# Antibody design against a RelE/ParE family toxin

The target is a type II toxin-antitoxin system RelE/ParE family toxin from Azospirillum.

Target sequence: MHDLFIKRAAMKSIARQIPAIRNQMMTDLDALAANPDDAALDVEAIVGTGYLRLKFRNPARAFRAIFTRDDGVRVIDVMAVEPRGQAYDVRRLQR

Starting Fv, numbered sequentially along each chain: VH: EVQLVQSGAEVKKPGESLKISCKGSGYRFTYYTISWVRQMPGKGLEWMGFIYPYFGEINYAPSFQGQVTISADKSISTAYLQWSSLKASDTAMYYCARPIGYSRLTPLGSWGQGTLVTVSS VL: DIQMTQSPSSLSASVGDRVTITCRASQSISSKLAWYQQKPGKAPKLLIYAASTLQSGVPSRFSGSGSGTDFTLTISSLQPEDFATYYCQQYYSLPLTFGQGTKVEIK

Structure prediction before any mutation:
């Protein structure tokens, strides 16, 4: 199990959603921290960066979590939660 | 370190009001639910409900709906359990607990020390 | 509401014994099952979550198994400090519900 941290901006994005969507987001993020290698989770590396992307399950499928993982200290750090289908420049997170 | 520190034991008479507290420290208080759990003398654990301070969401178990009030003061990282009129059957140990994760549906990893409430004539 | 039923309600065992406690849910809860230990006068302590995952700091003699409706907590070699009441709890849906408890006593 990894410790899960959510950046303030990511938490605000989650909080704007209706309860059904935010509850699913929180459930999926907890599942990610419990087993980051769970094959049932839809996780992809963002090529050329140190970031990963989690596709949320229904009813939150329209959204992605952008996160880092550190297996040495067993930490998941959620940097952003954003709608899918938009081109996002993850390099903004590095500033 | 996550700590939940509860208010001290209470001895009350039927009909009196009471508000007990649970102060959280060592973590981001508003990001996690705080559950209240009742244990009547010699009995098992009963989940009473929770508050999710960040969202202002309160959920009660059906048997406790309308019987107690759960609330929080985010500015001092404190959750409350409150009765407007105590009954002898409210005599119990009351625990607050924080889950191991952010979901509403997650196990309770950190527990307060308990508050004994005794209601007798 | 999901009812959780534990068996047995109590048991007596000797140090070194293998102890098995069962928990049945009134409907499938997948693997959303936790086990707690409570010693007299103390708050409950989380032992196992997700049916089989040990909480940090819990001795390896504790193990959990099951999914769906039938779950088991096993203590492979009972120690004197394992005297306690054990509770299962589902976190599949609200309201969260506990089993009635299983009291483990020394013979």
């Amino acid at each position: 199990m990894h410790d899960l941290f959510i950046k303030r901006a990511a938490m605000k994005s989650i909080a704007r959603q209706i309860p059904a969507i935010r509850n699913q987001m929180m459930t999926d993020l907890d599942a990610l921290a419990a087993n980051p290698d769970d094959a049932a989770l839809d996780v992809e590396a963002i090529v050329g960066t140190g970031y990963l992307r989690l596709k949320f399950r229904n009813p939150a499928r329209a959204f992605r979590a952008i996160f880092t993982r550190d297996d040495g200290v067993r930490v998941i750090d959620v940097m952003a939660v954003e709608p899918r289908g938009q081109a996002y420049d993850v390099r903004r997170l590095q500033r | 370190e996550v700590q939940l520190v509860q208010s001290g034991a209470e001895v009350k008479k039927p009909g009196e009001s009471l508000k007990i507290s649970c102060k959280g420290s060592g973590y981001r208080f508003t990001y996690y639910t705080i559950s209240w759990v009742r244990q009547m003398p010699g009995k098992g654990l009963e989940w009473m409900g929770f508050i999710y301070p960040y969202f202002g969401e309160i959920n009660y178990a059906p048997s406790f709906q309308g019987q107690v009030t759960i609330s929080a003061d985010k500015s001092i990282s404190t959750a409350y359990l409150q009765w407007s009129s105590l009954k002898a059957s409210d005599t119990a140990m009351y625990y607050c607990a924080r889950p191991i994760g952010y979901s509403r549906l997650t196990p309770l990893g950190s527990w307060g020390q308990g508050t004994l409430v005794t209601v007798s004539s | 509401d999901i009812q959780m039923t534990q068996s047995p309600s109590s048991l007596s065992a000797s140090v070194g014994d293998r102890v098995t406690i069962t928990c049945r849910a009134s409907q499938s809860i997948s693997s959303k099952l936790a086990w707690y230990q409570q010693k007299p006068g103390k708050a409950p302590k989380l032992l196992i979550y997700a049916a089989s995952t040990l909480q940090s700091g819990v001795p390896s003699r504790f193990s959990g198994s099951g999914s769906g409706t039938d779950f088991t907590l096993t203590i492979s070699s009972l120690q004197p400090e394992d005297f306690a009441t054990y509770y299962c709890q589902q976190y599949y849906s609200l309201p969260l519900t506990f089993g009635q408890g299983t009291k483990v006593e020394i013979k």

All structures and binding effects here are computed, not measured.

## The heavy-chain loops and the target's hydrophobic patch

The first candidate is heavy-chain F55N+I100M+R104D. F55 rests against target A15, R22 and M26, I100 meets target M1, and R104 grazes target N23. If the binder undergoes these mutations, its complex is predicted to form far less readily. No reliable pose emerges. Losing the ring at 55 may matter, but the three effects cannot be separated.

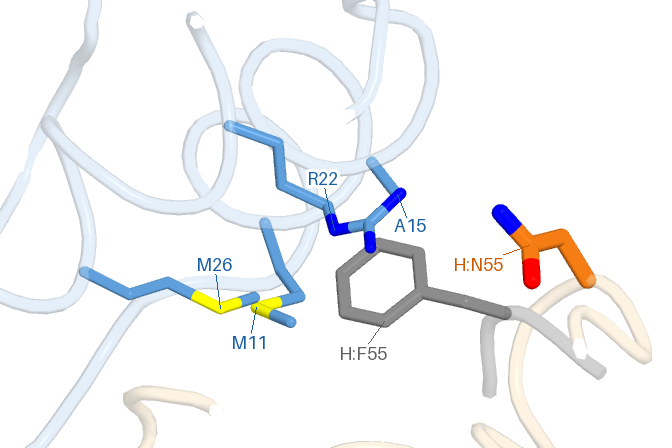
Heavy-chain F55N, with the old side chain gray, the new one orange, and target M11, A15, R22 and M26 blue. Dashes in these pictures mark polar contacts in a single prediction; only those that persist from model to model count as bonds in the text.

In heavy-chain Y31D+I58R+R104W, Y31 starts against target M11, I58 has no lasting contact, and R104 again only grazes. With these mutations, predicted affinity falls sharply. The binder cannot be placed with confidence, though aspartate seems a poor partner for the target's methionine.

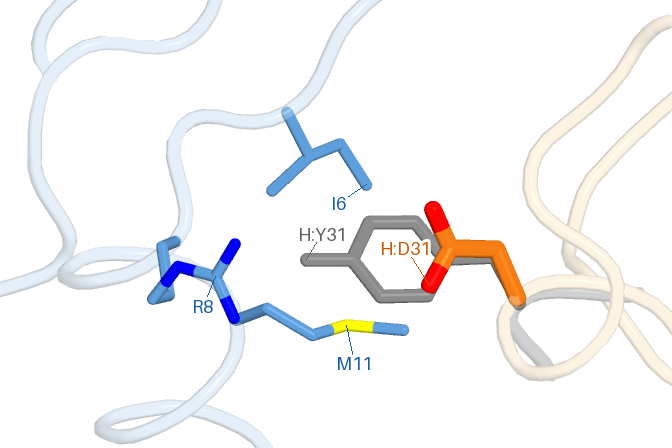
Heavy-chain Y31D laid onto the earlier pose, with target I6, R8 and M11.

Heavy-chain Y31F+Y102M+P107Y revisits position 31. Y102 lies against target L4, I6 and M26 and hydrogen-bonds to L4 and D30, while P107 makes no steady contact. Incorporating these mutations is expected to boost affinity, and this candidate becomes the baseline.

The pose shifts. F31 covers target R8 and M11, Y107 hydrogen-bonds to target D3, and M102 pairs backbones with target L4 while touching F5, I6 and M11. Heavy-chain Y52 gains target M26 and F55 gains M11 and I14, though I100 loses M1 and S103 loses its backbone bond to D30. Broader hydrophobic coverage plausibly helps, with the credit belonging to the set.

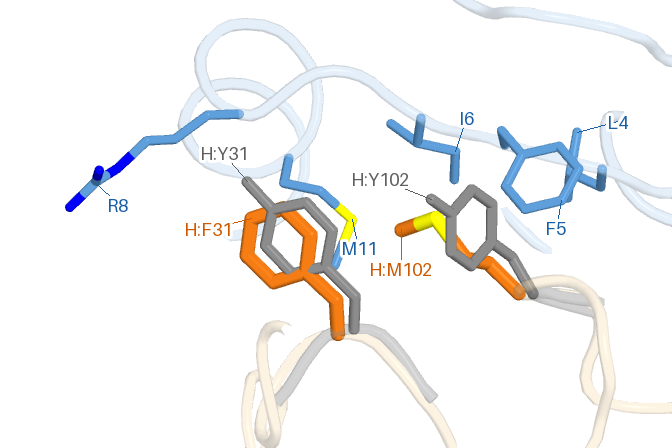
Heavy-chain Y102M and Y31F, the old binder laid onto the new pose, with target L4, F5, I6, R8 and M11.

Heavy-chain G101L+S103P+Y107H alters CDR-H3. G101 brushes target L4 and F5, S103 touches L4 and hydrogen-bonds to D30, and Y107 bonds to D3. These mutations greatly weaken predicted affinity, leaving no dependable pose. Added bulk and a rigid proline may distort the loop around position 102.

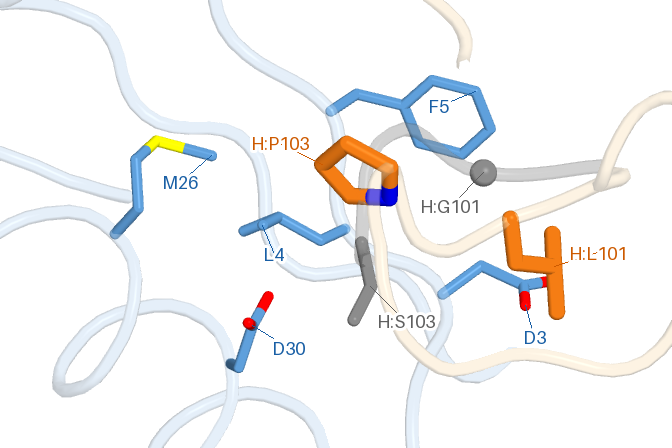
Heavy-chain S103P and G101L laid onto the earlier pose, with target D3, L4, F5, M26 and D30.

Heavy-chain Y52D replaces a ring that sits against target M26. If the binder undergoes this mutation, the modelled complex forms far less readily. There is no trustworthy pose to inspect, but this single change suggests that the hydrophobic patch tolerates a small, charged side chain poorly.

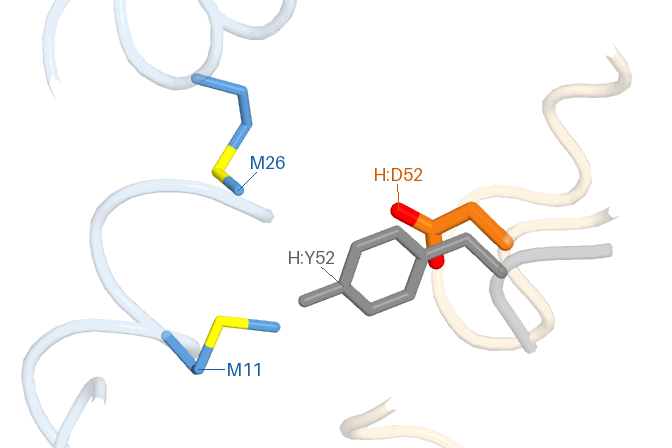
Heavy-chain Y52D with target M11 and M26.

## The light-chain edge

Light-chain T53S trims a CDR-L2 residue that touches and hydrogen-bonds to target R74. With T53S, predicted affinity stays about where it was, and the baseline keeps threonine. Serine retains the hydrogen bond without the packing, so the methyl group appears to add little.

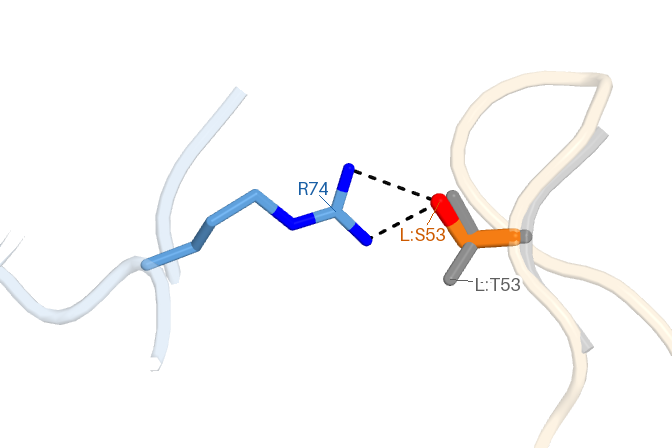
Light-chain T53S with target R74.

## The target's N-terminal strand and neighboring helices

Heavy-chain M102R+S103G changes the residues that contact target L4, F5, I6, M11 and D30. Incorporating the pair is predicted to reduce affinity greatly. R102 keeps the backbone pairing and adds a bond to the target I6 backbone, but loses M11, which heavy-chain Y52 picks up. G103 barely reaches target L4 and D30. A charge among hydrophobic residues and the missing serine hydroxyl could both be costly.

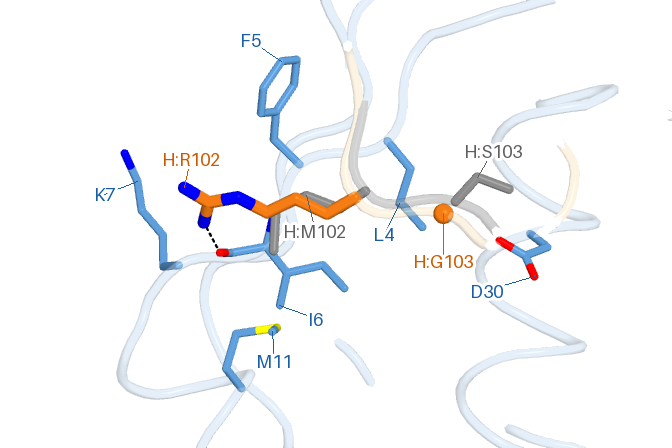
Heavy-chain M102R and S103G with target L4, F5, I6, M11 and D30.

In heavy-chain Y32R+S103I+Y107S, Y32 only skims target F5, while S103 and Y107 bond to target D30 and D3. These mutations leave computed affinity much weaker. The pose moves: R32 skims target L4, I103 meets M26 and T27 and bonds to D30 through its backbone, and S107 loses D3. Heavy-chain R28 and F31 find new contacts, but F31, Y52 and Y54 each give one up. The rearrangement apparently costs more than it returns.

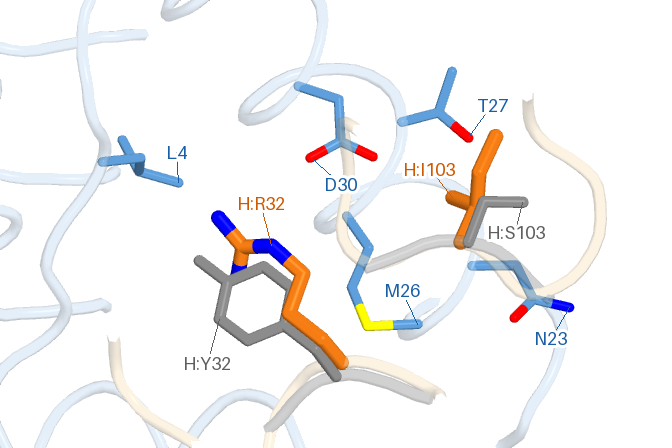
Heavy-chain S103I and Y32R, the old binder laid onto the new pose, with target L4, M26, T27 and D30.

Heavy-chain F55G+S103T removes the ring spanning target M11, I14, A15, R22 and M26, and branches the serine beside target D30. If the binder undergoes both, the complex is expected to form far less readily. No convincing pose results. Glycine would leave a broad surface uncovered, though threonine may share the blame.

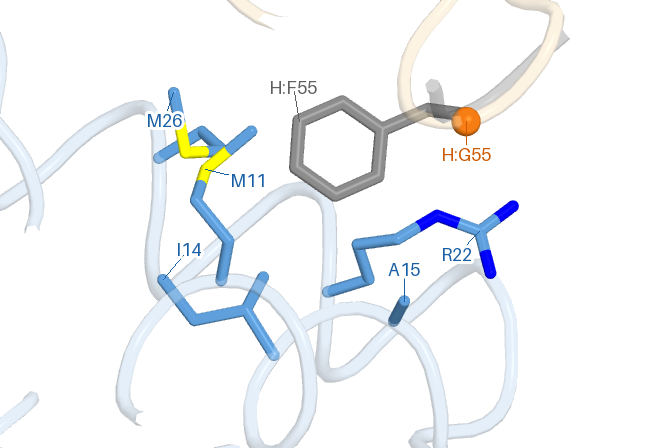
Heavy-chain F55G laid onto the earlier pose, with target M11, I14, A15, R22 and M26.

Heavy-chain R28E+Y54F+M102R starts from R28 beside the like-charged target R8, Y54 against target M11, K12 and A15, and M102 on the strand. With these mutations, predicted affinity drops steeply. E28 forms a salt bridge with target R8, and F54 keeps the tyrosine's contacts. R102 bonds to the target I6 backbone but loses F5 and M11, while heavy-chain Y52 and light-chain Y91 lose target M26 and M1. The arginine is again a likely culprit.

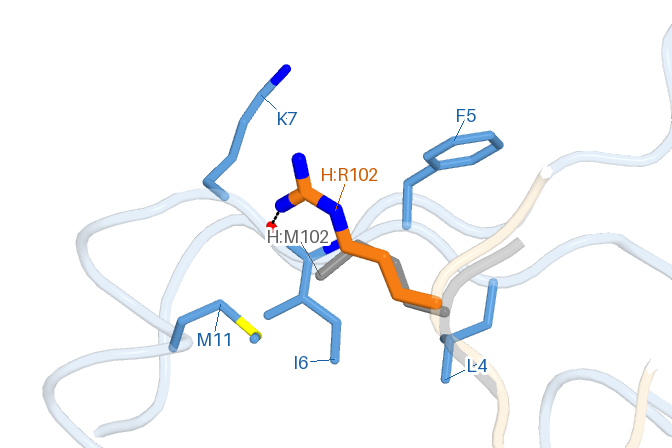
Heavy-chain M102R with target L4, F5, I6 and M11.

Heavy-chain Y52N+Y54K replaces the rings against target M26 and against M11, K12 and A15. Incorporating both should, by prediction, reduce affinity severely. N52 makes no lasting contact, K54 keeps only target M11 and A15, and heavy-chain M102 loses M11. Polar side chains probably cover this patch poorly, and lysine may also repel target K12.

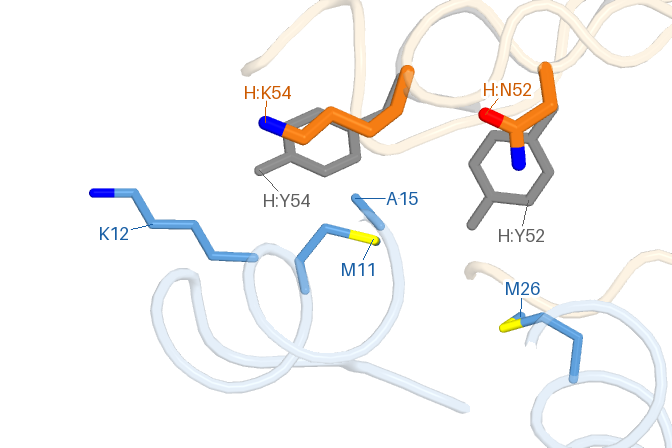
Heavy-chain Y54K and Y52N with target M11, K12, A15 and M26.

Heavy-chain Y32R+S103F changes the tyrosine skimming target F5 and the serine at target L4 and D30. The pair greatly weakens modelled affinity, and the pose is uncertain. Phenylalanine may crowd the site and cannot replace the hydroxyl's bond, but its effect is not isolated from the arginine's.

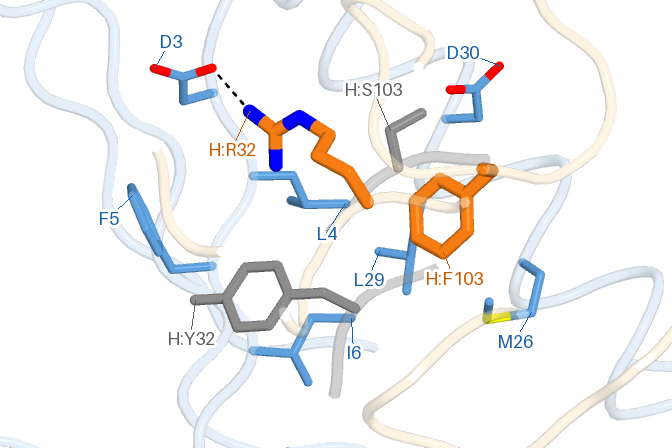
Heavy-chain S103F and Y32R with target L4, F5, M26 and D30.

## Around target R22

In heavy-chain Y54F+E57D, Y54 lies against target M11, K12 and A15, and E57 has no steady partner. If the binder undergoes these mutations, its complex is predicted to form more readily, and both enter the baseline. F54 keeps the same contacts, D57 forms a salt bridge with target R22, and heavy-chain Y52 gains target M11. The shorter acid may position its charge better, although E57D is not tested alone.

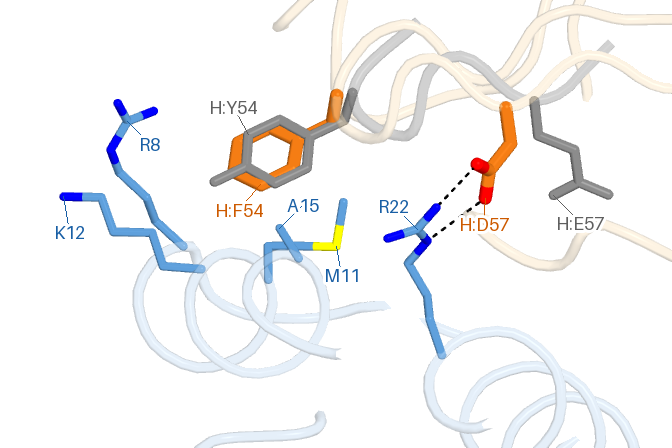
Heavy-chain Y54F and E57D with target M11, K12, A15 and R22.

Heavy-chain F55L exchanges the ring across target M11, I14, A15, R22 and M26 for a smaller hydrophobe. With F55L, predicted affinity falls. Leucine adds a backbone bond to target R22 but no longer reaches I14, and the heavy-chain D57 salt bridge disappears. The position seems to need the ring's size and shape as well as its hydrophobicity.

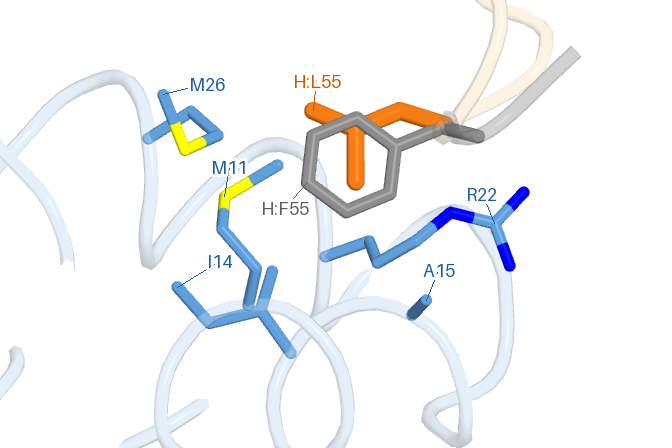
Heavy-chain F55L with target M11, I14, A15, R22 and M26.

## Around target M1 and D30

Light-chain K32A shortens a CDR-L1 lysine that touches target M1 and A34. Incorporating it is expected to boost affinity, and it joins the baseline. Alanine keeps only target M1, while heavy-chain L105 gains contact with target D30. Removing a long, charged side chain may let the neighboring loop settle closer.

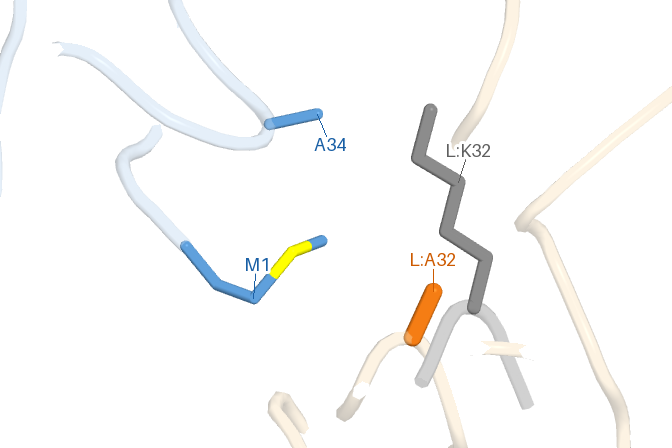
Light-chain K32A with target M1 and A34.

Heavy-chain F54I+M102K+R104K changes F54 on target M11, K12 and A15, M102 on the strand, and R104. That arginine now bonds to target N23 and T27, touches M26 and forms a salt bridge with D30. These mutations weaken predicted affinity by a wide margin.

I54 keeps only target A15, K102 trades F5 for a bond to the I6 backbone, and K104 retains just a backbone bond to D30. Small gains and losses occur elsewhere. Lysine probably cannot reproduce arginine's branching hydrogen bonds, though all three mutations may contribute.

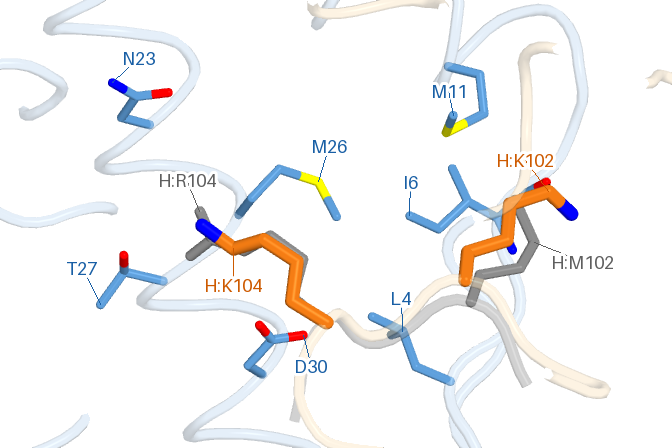
Heavy-chain M102K and R104K with target L4, I6, M11, N23, T27 and D30.

## What the target wants

The best design carries heavy-chain Y31F+Y54F+E57D+Y102M+P107Y and light-chain K32A. It is predicted to bind far better than the start, with a confidently modelled interface.

Final sequence: VH: EVQLVQSGAEVKKPGESLKISCKGSGYRFTFYTISWVRQMPGKGLEWMGFIYPFFGDINYAPSFQGQVTISADKSISTAYLQWSSLKASDTAMYYCARPIGMSRLTYLGSWGQGTLVTVSS VL: DIQMTQSPSSLSASVGDRVTITCRASQSISSALAWYQQKPGKAPKLLIYAASTLQSGVPSRFSGSGSGTDFTLTISSLQPEDFATYYCQQYYSLPLTFGQGTKVEIK

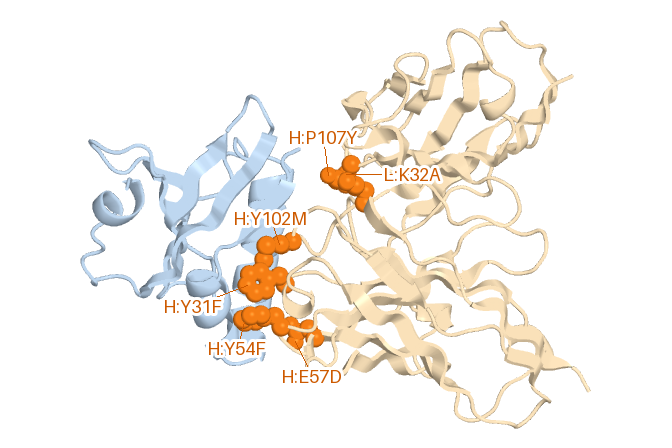
The final complex, target pale blue and binder pale orange, with side chains changed from the start as orange spheres.

The predictions favor aromatic side chains at heavy-chain 31, 52, 54 and 55, covering the target patch around M11, I14, A15 and M26. The evidence is most direct at 52 and 55, where single mutations lower predicted affinity. At heavy-chain 102, they favor a flexible, uncharged residue whose backbone pairs with target L4.

Around this core, the favored polar partners are heavy-chain D57 for target R22, S103 and R104 for target D30, and Y107 for target D3. Light-chain 32 does better with alanine than lysine beside target M1, and either threonine or serine serves at light-chain 53.

The predictions argue against shrinking or charging the aromatic cluster. They also disfavor a positive charge at heavy-chain 102 and replacement of S103 or R104, although those changes appear only in combinations. A new salt bridge or backbone bond is not expected to compensate for lost hydrophobic coverage.